Sequence Changes in a Minibinder against a Fungal SET Domain-Containing Protein

The target was a SET domain-containing protein from Agaricomycetes, a class of fungi; the sequence used may be one domain of a longer protein. SET domains are best known as the catalytic fold of many protein lysine methyltransferases. All structures and all binding outcomes reported here were computed, and none was measured.

Target sequence: MPPNQWPSNVQYISTCSYHFSVPKDMRAFLADGATSVEKTNSQSLVVIRRISSPTHPAKGQFGLFSTSKIPTKTHIVDYIGEIHCDEREDSDYDLSLYRDGDLSVGIDASRMGNEGRFVNDYRGVQDKPNAICVDARTRSGLTMRIESCRTIKKGEEILVSYGKAWWQARRLAE

Starting binder, 66 residues: MTLVEIFRGFSSDDLRTIFRILFKGDITDEGAEEEASIVRNGSDEEAEEAIDVALYYYERARSMPQ

This is the structural model for those sequences.
């Protein structure tokens, strides 16, 4: 069941979906049985909220906020979406997962995903991120995990770094 | 020597540079100054936490999305 505030034009999914652009041998590699990763509790550590702060770069859009105090080094949520190898240049939700020579594997959450797609960049909000993206082998195969890198207070926004390359790619439109 | 003692052996300018490196540039100048101040002027526990957070970031974080 989708969480509150979930957009009607995006399918909520709990495990990544493989697009047909992913070659079969790459799909087998990515989906290979994984590292045991302890799940966080059965209740979500996160809630989707509209951003109302006038100084926030994503004002009027949504962000991901903690529902409780989150200790450091805690698995918050996985970044779930469509795993693909085709070009997704018009997506604001495509994150790089893996690269093998000329083959680039992304996770695109523009049309399907989970709460991870609402995590915002720290820039313009605070001086440094409070969470990181790490790759991990999970029950869904190789994916990206969002985990805290310091204690996050109840109600605090979860913020990562999108990275310089992400921002530069968006400037290609000018 | 503890990590706190090692870090406190650096100048404030060097500490700011070290924190910018450890956070892989994902920290503002103001943030790096704050971390350097915590190391130099904070309690041993506060300094240890600041160092641990930065080292953890350095070891595990990768930029997102790409």
């Amino acid at each position: 069941m989708p969480p509150n505030q979930w957009p009607s034009n995006v399918q909520y999914i709990s495990t990544c979906s493989y697009h047909f652009s992913v070659p079969k041998d790459m799909r087998a590699f990515l989906a290979d049985g994984a590292t045991s990763v302890e799940k966080t509790n059965s209740q979500s550590l996160v809630v989707i909220r509209r951003i109302s702060s006038p100084t926030h770069p994503a004002k009027g859009q949504f962000g991901l906020f903690s529902t409780s105090k989150i200790p450091t080094k805690t698995h918050i949520v996985d970044y779930i979406g469509e795993i693909h190898c085709d070009e997704r240049e018009d997506s604001d939700y495509d994150l790089s997962l893996y690269r093998d020579g000329d083959l680039s594997v992304g996770i695109d959450a523009s049309r399907m995903g989970n709460e991870g797609r609402f995590v915002n960049d720290y820039r313009g909000v605070q001086d440094k991120p409070n969470a990181i993206c790490v790759d991990a082998r999970t029950r869904s195969g190789l994916t990206m995990r969002i985990e805290s890198c310091r204690t996050i207070k109840k109600g605090e926004e979860i913020l990562v770094s999108y990275g310089k390359a992400w921002w530069q790619a968006r400037r290609l439109a000018e | 020597m503890t990590l706190v003692e090692i870090f406190r052996g650096f100048s404030s300018d060097d500490l700011r540079t070290i924190f910018r490196i450890l956070f892989k540039g994902d920290i503002t100048d103001e943030g790096a100054e704050e971390e350097a101040s915590i190391v130099r002027n904070g309690s041993d526990e506060e300094a240890e936490e600041a160092i641990d957070v930065a080292l953890y970031y350095y070891e595990r974080a990768r930029s997102m999305p790409q």

The site on the target combined strands, loops and one helix. It held basic residues (K73, R123, K128, R150), acidic residues (D94, D127, D135, E147) and a more hydrophobic area that included L95, I132, C133, V160, Y162 and W166. The starting binder met it with a loop around D26, with helices 3 and 4, and with its C-terminal tail. Each mutant below was compared with the working design, meaning the best design up to that point.

1. In terms of binding the target, Y56K/Y57I presumably made the binder much inferior to the working design, which was kept. Both positions lie on helix 4 of the binder. Y56 had packed on target K73 and C149 and hydrogen-bonded to E147, while Y57 had packed on P129, I132 and C149. The mutant had no reliably predicted pose. Loss of two aromatic rings may have contributed, but the two changes were not separated.

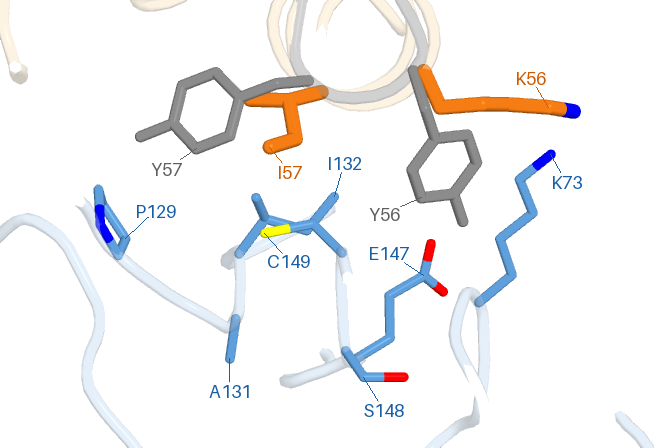
Close-up of Y56K/Y57I, with the old side chains in gray, the new ones in orange and target residues K73, P129, I132, E147 and C149 among those in blue. The close-ups each come from a single predicted structure, whose polar contacts are dashed; the text counts only contacts that most of the models share.

2. The next mutant carried V53F, on helix 4. This binder was predicted to bind more strongly than the working design, and the change was carried forward. V53 had packed only on target R150; F53 packed on K128, C149 and R150. The larger aromatic side chain probably helped by covering more of the target. Nearby, binder E34 gained a salt bridge with K128, whereas R62 lost a backbone hydrogen bond with C133.

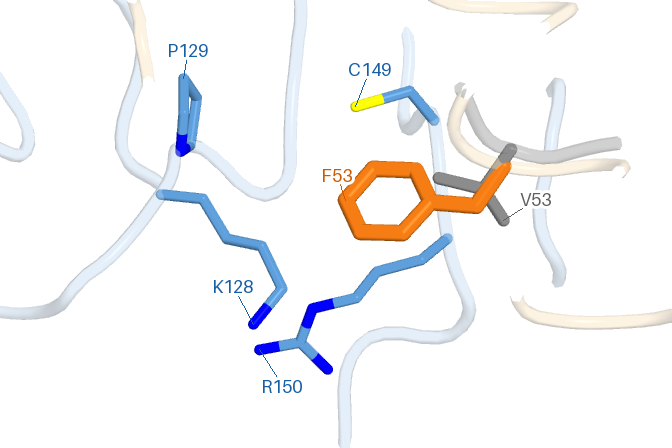
Close-up of V53F with target residues K128, P129, C149 and R150.

3. With E35V in place, on helix 3, predicted binding to the target was much weaker than for the working design, so E35 was retained. E35 had packed on target K128 and formed a salt bridge with it. No dependable pose was obtained for the mutant, so its new contacts are unknown. Valine has neither charge nor a polar group to offer a lysine, which may be part of the reason.

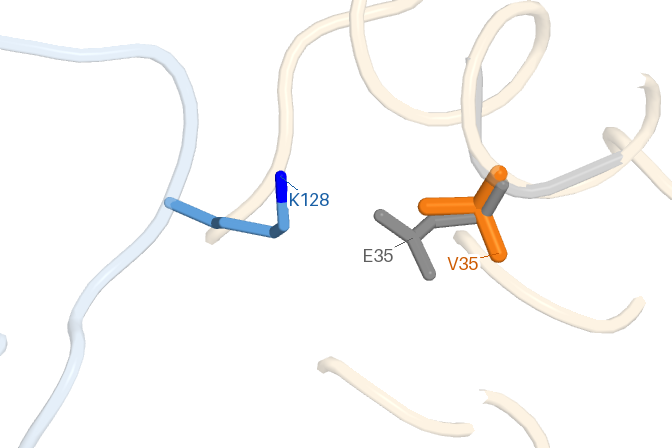
Close-up of E35V, laid onto the earlier pose, with target residue K128.

4. What happened to predicted binding with D26F, in the loop before helix 3, was that it went down sharply; D26 stayed. This aspartate had paired with target R123, hydrogen-bonded to S161 and packed on Y122, P129 and S161. The modelled pose of the mutant could not be trusted. Phenylalanine cannot replace the negative charge facing R123, a likely contributor to the loss.

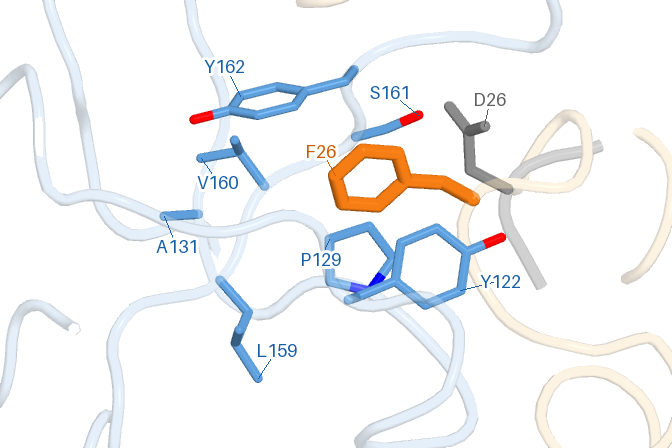
Close-up of D26F, laid onto the earlier pose, with target residues including Y122, P129, S161 and Y162.

5. Once F53E/M64R was made, the binder was predicted to grip the target more tightly than the working design did, and both changes were carried forward. On helix 4, F53 had packed on target K128, C149 and R150; E53 instead formed a salt bridge with K128 and still packed on R150. The acid's charge suits these basic neighbors and may have helped. In the C-terminal tail, position 64 had no steady target contact before or after. The separate contribution of each change is unknown.

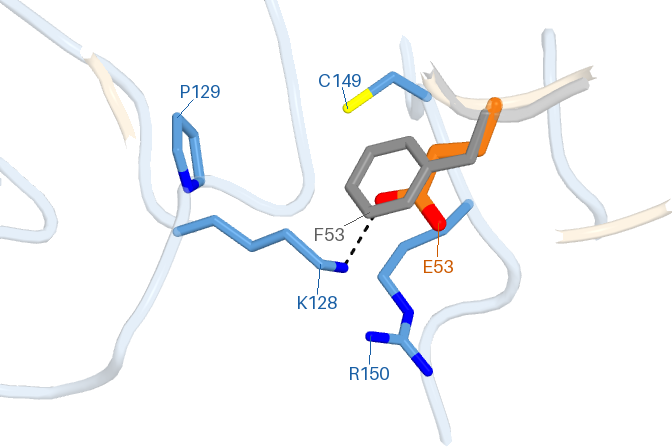
Close-up of F53E with target residues K128, P129, C149 and R150.

6. Following E35R, on helix 3, this binder was predicted to bind the target much more weakly, and the working design was unchanged. E35 had packed on target K128 and paired with its charge. R35 still packed there, but now placed one positive charge near another. Repulsion between them is the probable reason.

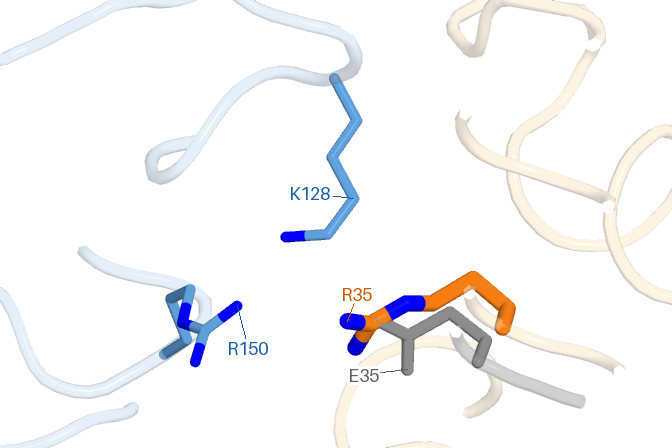
Close-up of E35R with target residues K128 and R150.

7. In terms of binding the target, E53R, on helix 4, presumably made the binder much inferior to the working design, and E53 was kept. E53 had formed a salt bridge with target K128 and packed on R150. R53 kept the packing but set like charges together at R150, a likely penalty. Binder F23 also lost its packing on K128. A new E34 salt bridge with K128 and new packing of P65 on Y162 did not offset the predicted loss.

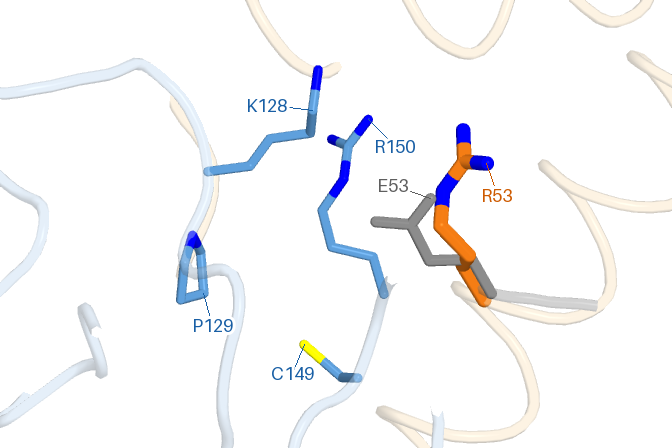
Close-up of E53R with target residues K128, P129, C149 and R150.

8. The next mutant combined E35W on helix 3 with Y56D on helix 4. This binder was predicted to bind much more weakly than the working design, and neither change was kept. E35 had packed on and paired with target K128; Y56 had packed on K73, I132 and C149 and hydrogen-bonded to E147. The mutant's pose was too uncertain to show what replaced these contacts. Losing the acid at 35 and the aromatic ring at 56 may both have mattered, but their effects cannot be divided.

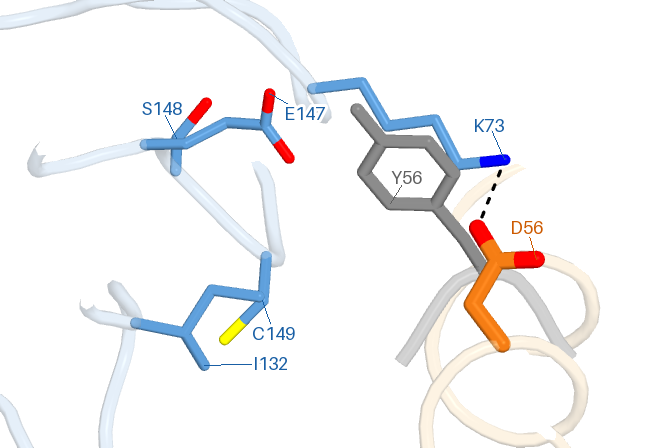
Close-up of Y56D with target residues K73, I132, E147, S148 and C149.

9. With P65F in place, in the C-terminal tail, predicted binding to the target was stronger than for the working design, and the change was carried forward. P65 had made no steady target contact; F65 packed on L95, C133, V160, Y162 and W166. An aromatic side chain suits such a largely hydrophobic surface, which probably explains the gain. The pose also shifted: binder R64 now paired with target D135 and hydrogen-bonded to S96, while Y56 lost its packing on I132 and R62 its hydrogen bond to the S96 backbone.

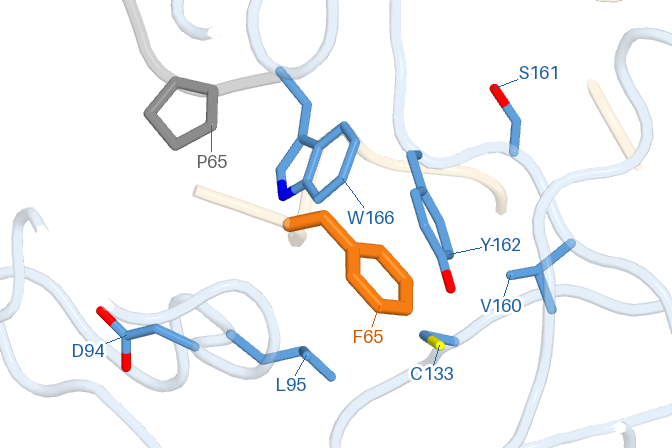
Close-up of P65F, with the old binder laid onto the new pose, and target residues including L95, C133, V160, Y162 and W166.

10. What happened to predicted binding with Q66N, at the binder's C-terminal end, was that it stayed about the same; Q66 was retained. N66 kept the hydrogen bonds with target D94 and the backbone hydrogen bonds to W166 and R170. It lost packing on L95 and S96 but still packed on D94. The similar polar side chain and retained hydrogen bonds fit the unchanged result.

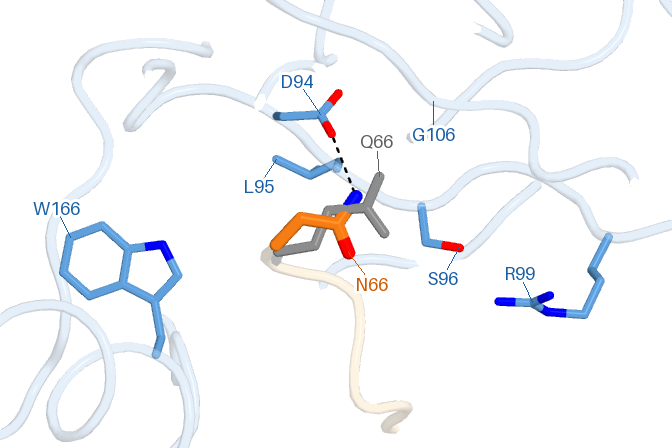
Close-up of Q66N with target residues D94, L95, S96, R99, G106 and W166.

11. Once G25M was made, in the loop before helix 3, the binder was predicted to grip the target about as tightly as the working design did, and G25 was kept. Both residues made only marginal contact with target Y122 and R123. With so little interaction at this position, a small effect is unsurprising.

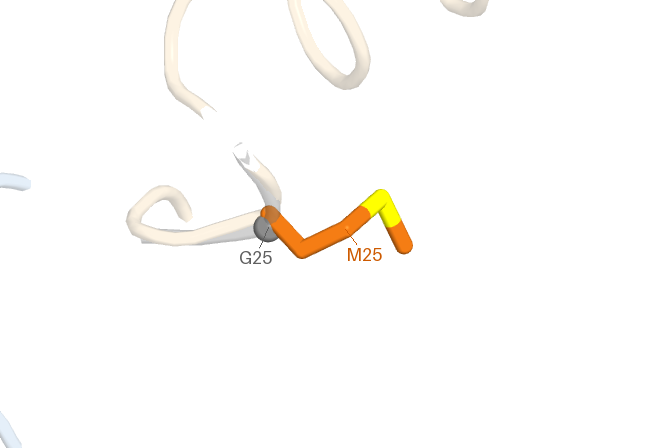
Close-up of G25M, with no target residue close enough to be drawn.

12. Following R60W, on helix 4, this binder was predicted to bind the target more weakly, and R60 stayed. R60 had packed on target V134 and formed a salt bridge with E147. W60 packed on I132 and K164 and hydrogen-bonded to the C133 backbone, but an uncharged side chain could not keep the ion pair, a probable cost. The pose shifted too. Binder D26 gained a salt bridge with K164, while D52 lost its salt bridge with K73 and I27 its backbone hydrogen bond to Y122.

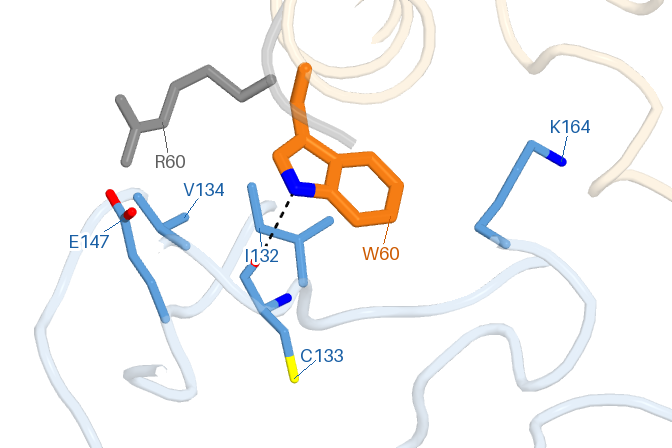
Close-up of R60W with target residues I132, C133, V134, E147 and K164.

13. In terms of binding the target, D26P, in the loop before helix 3, presumably made the binder much inferior to the working design, so D26 was kept. The aspartate had paired with target R123, hydrogen-bonded to S161 and packed on Y122, P129 and S161. The mutant gave no pose firm enough to interpret. Proline has no charge to offer R123, which may account for part of the loss.

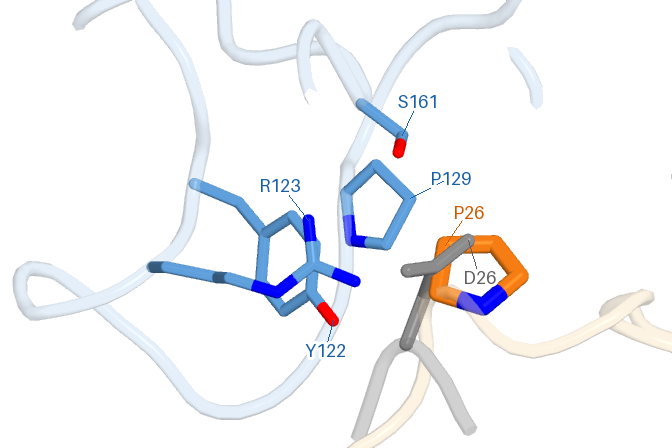
Close-up of D26P with target residues Y122, R123, P129 and S161.

14. The next mutant carried E35Q, on helix 3. This binder was predicted to bind about as strongly as the working design, which was left unchanged. E35 had packed on target K128 and paired with it; Q35 kept only the packing. Glutamine is similar in size and remains polar, which may be why losing the salt bridge cost little.

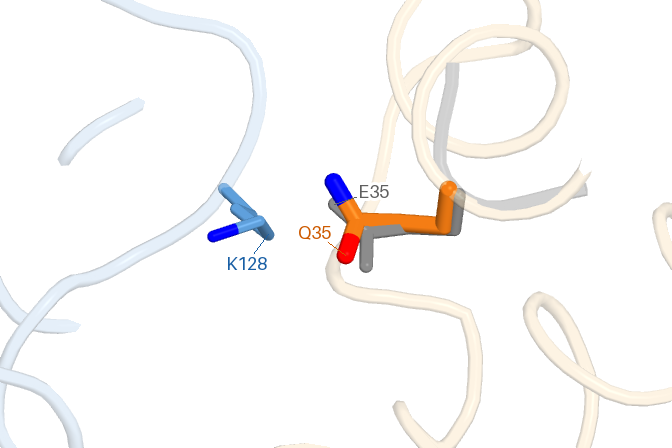
Close-up of E35Q with target residue K128.

15. With E35M/F65Y in place, on helix 3 and in the C-terminal tail, predicted binding to the target was weaker than for the working design, and neither change was kept. M35 still packed on target K128 but lost the salt bridge. F65 had packed on L95, C133, V160, Y162 and W166; Y65 packed only on A165 and W166. Elsewhere, the E53 salt bridge with R150 and a Q66 backbone hydrogen bond with D94 were lost. The reduced contact at 65 may have mattered, but the two changes were not tested apart.

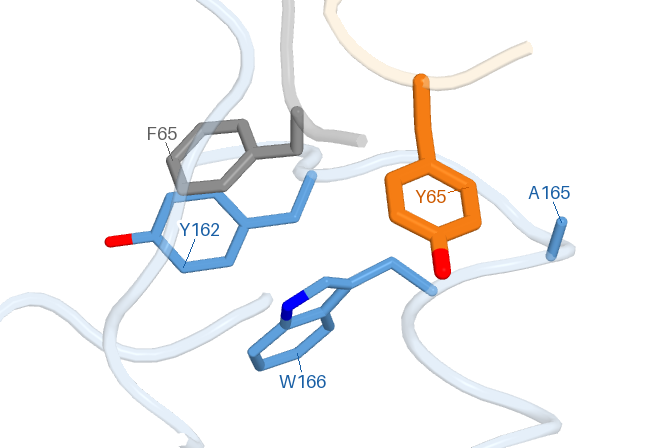
Close-up of F65Y, with the old binder laid onto the new pose, and target residues Y162, A165 and W166.

16. What happened to predicted binding with E53Y, on helix 4, was that it stayed about the same, and E53 was retained. E53 had formed salt bridges with target K128 and R150 and packed on R150. Y53 gave up that charge pairing, but packed on K128, C149 and R150 and hydrogen-bonded to the P129 backbone. The broader aromatic contact probably compensated for the lost charge.

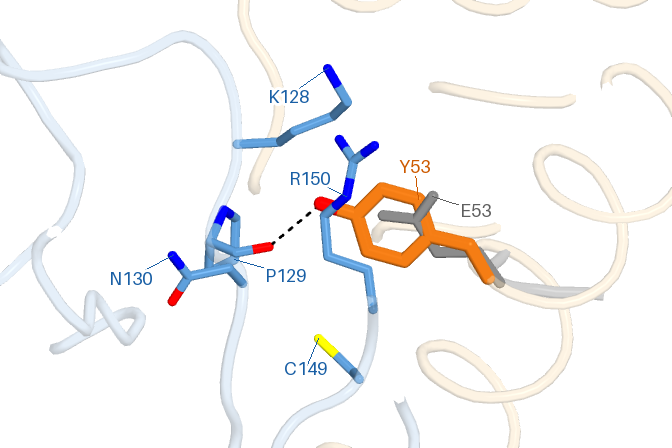
Close-up of E53Y with target residues K128, P129, N130, C149 and R150.

The best design overall was therefore the one carrying V53E/M64R/P65F relative to the starting binder. It was predicted to bind the target much more strongly than the start.

Final binder: MTLVEIFRGFSSDDLRTIFRILFKGDITDEGAEEEASIVRNGSDEEAEEAIDEALYYYERARSRFQ

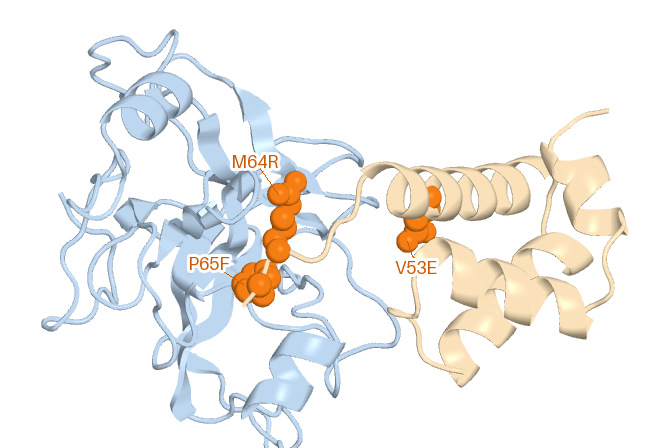
The whole final complex, with the target in pale blue, the binder in pale orange and the side chains that differ from the start as orange spheres.

The predictions favored a binder that matched charge along the basic part of this site and placed an aromatic side chain on its hydrophobic part. Position 26 called for aspartate, facing R123 and S161; phenylalanine and proline were both predicted to be much worse. At position 35, beside K128, glutamate and glutamine were about equal, whereas arginine and valine were strongly disfavored. Methionine and tryptophan there were tried only alongside other changes, so their own effects remain open.

Position 53, near K128 and R150, accepted either an acid or a large aromatic residue. Phenylalanine was favored over valine, and tyrosine matched glutamate, but arginine should be avoided. Glutamate's advantage over phenylalanine is uncertain because it arrived together with M64R. Arginine at 60, paired with E147, was favored over tryptophan. Y56 and Y57 appear worth keeping for their packing and, at Y56, the hydrogen bond to E147, though neither was changed alone.

In the tail, phenylalanine at 65 was favored over proline for the surface formed by L95, C133, V160, Y162 and W166. Tyrosine was less promising, but was tested only with E35M. Arginine at 64 could pair with D135 once F65 was present, although its own value was never isolated. Position 66 accepted glutamine or asparagine, and position 25 tolerated glycine or methionine, so neither change there offered a predicted gain.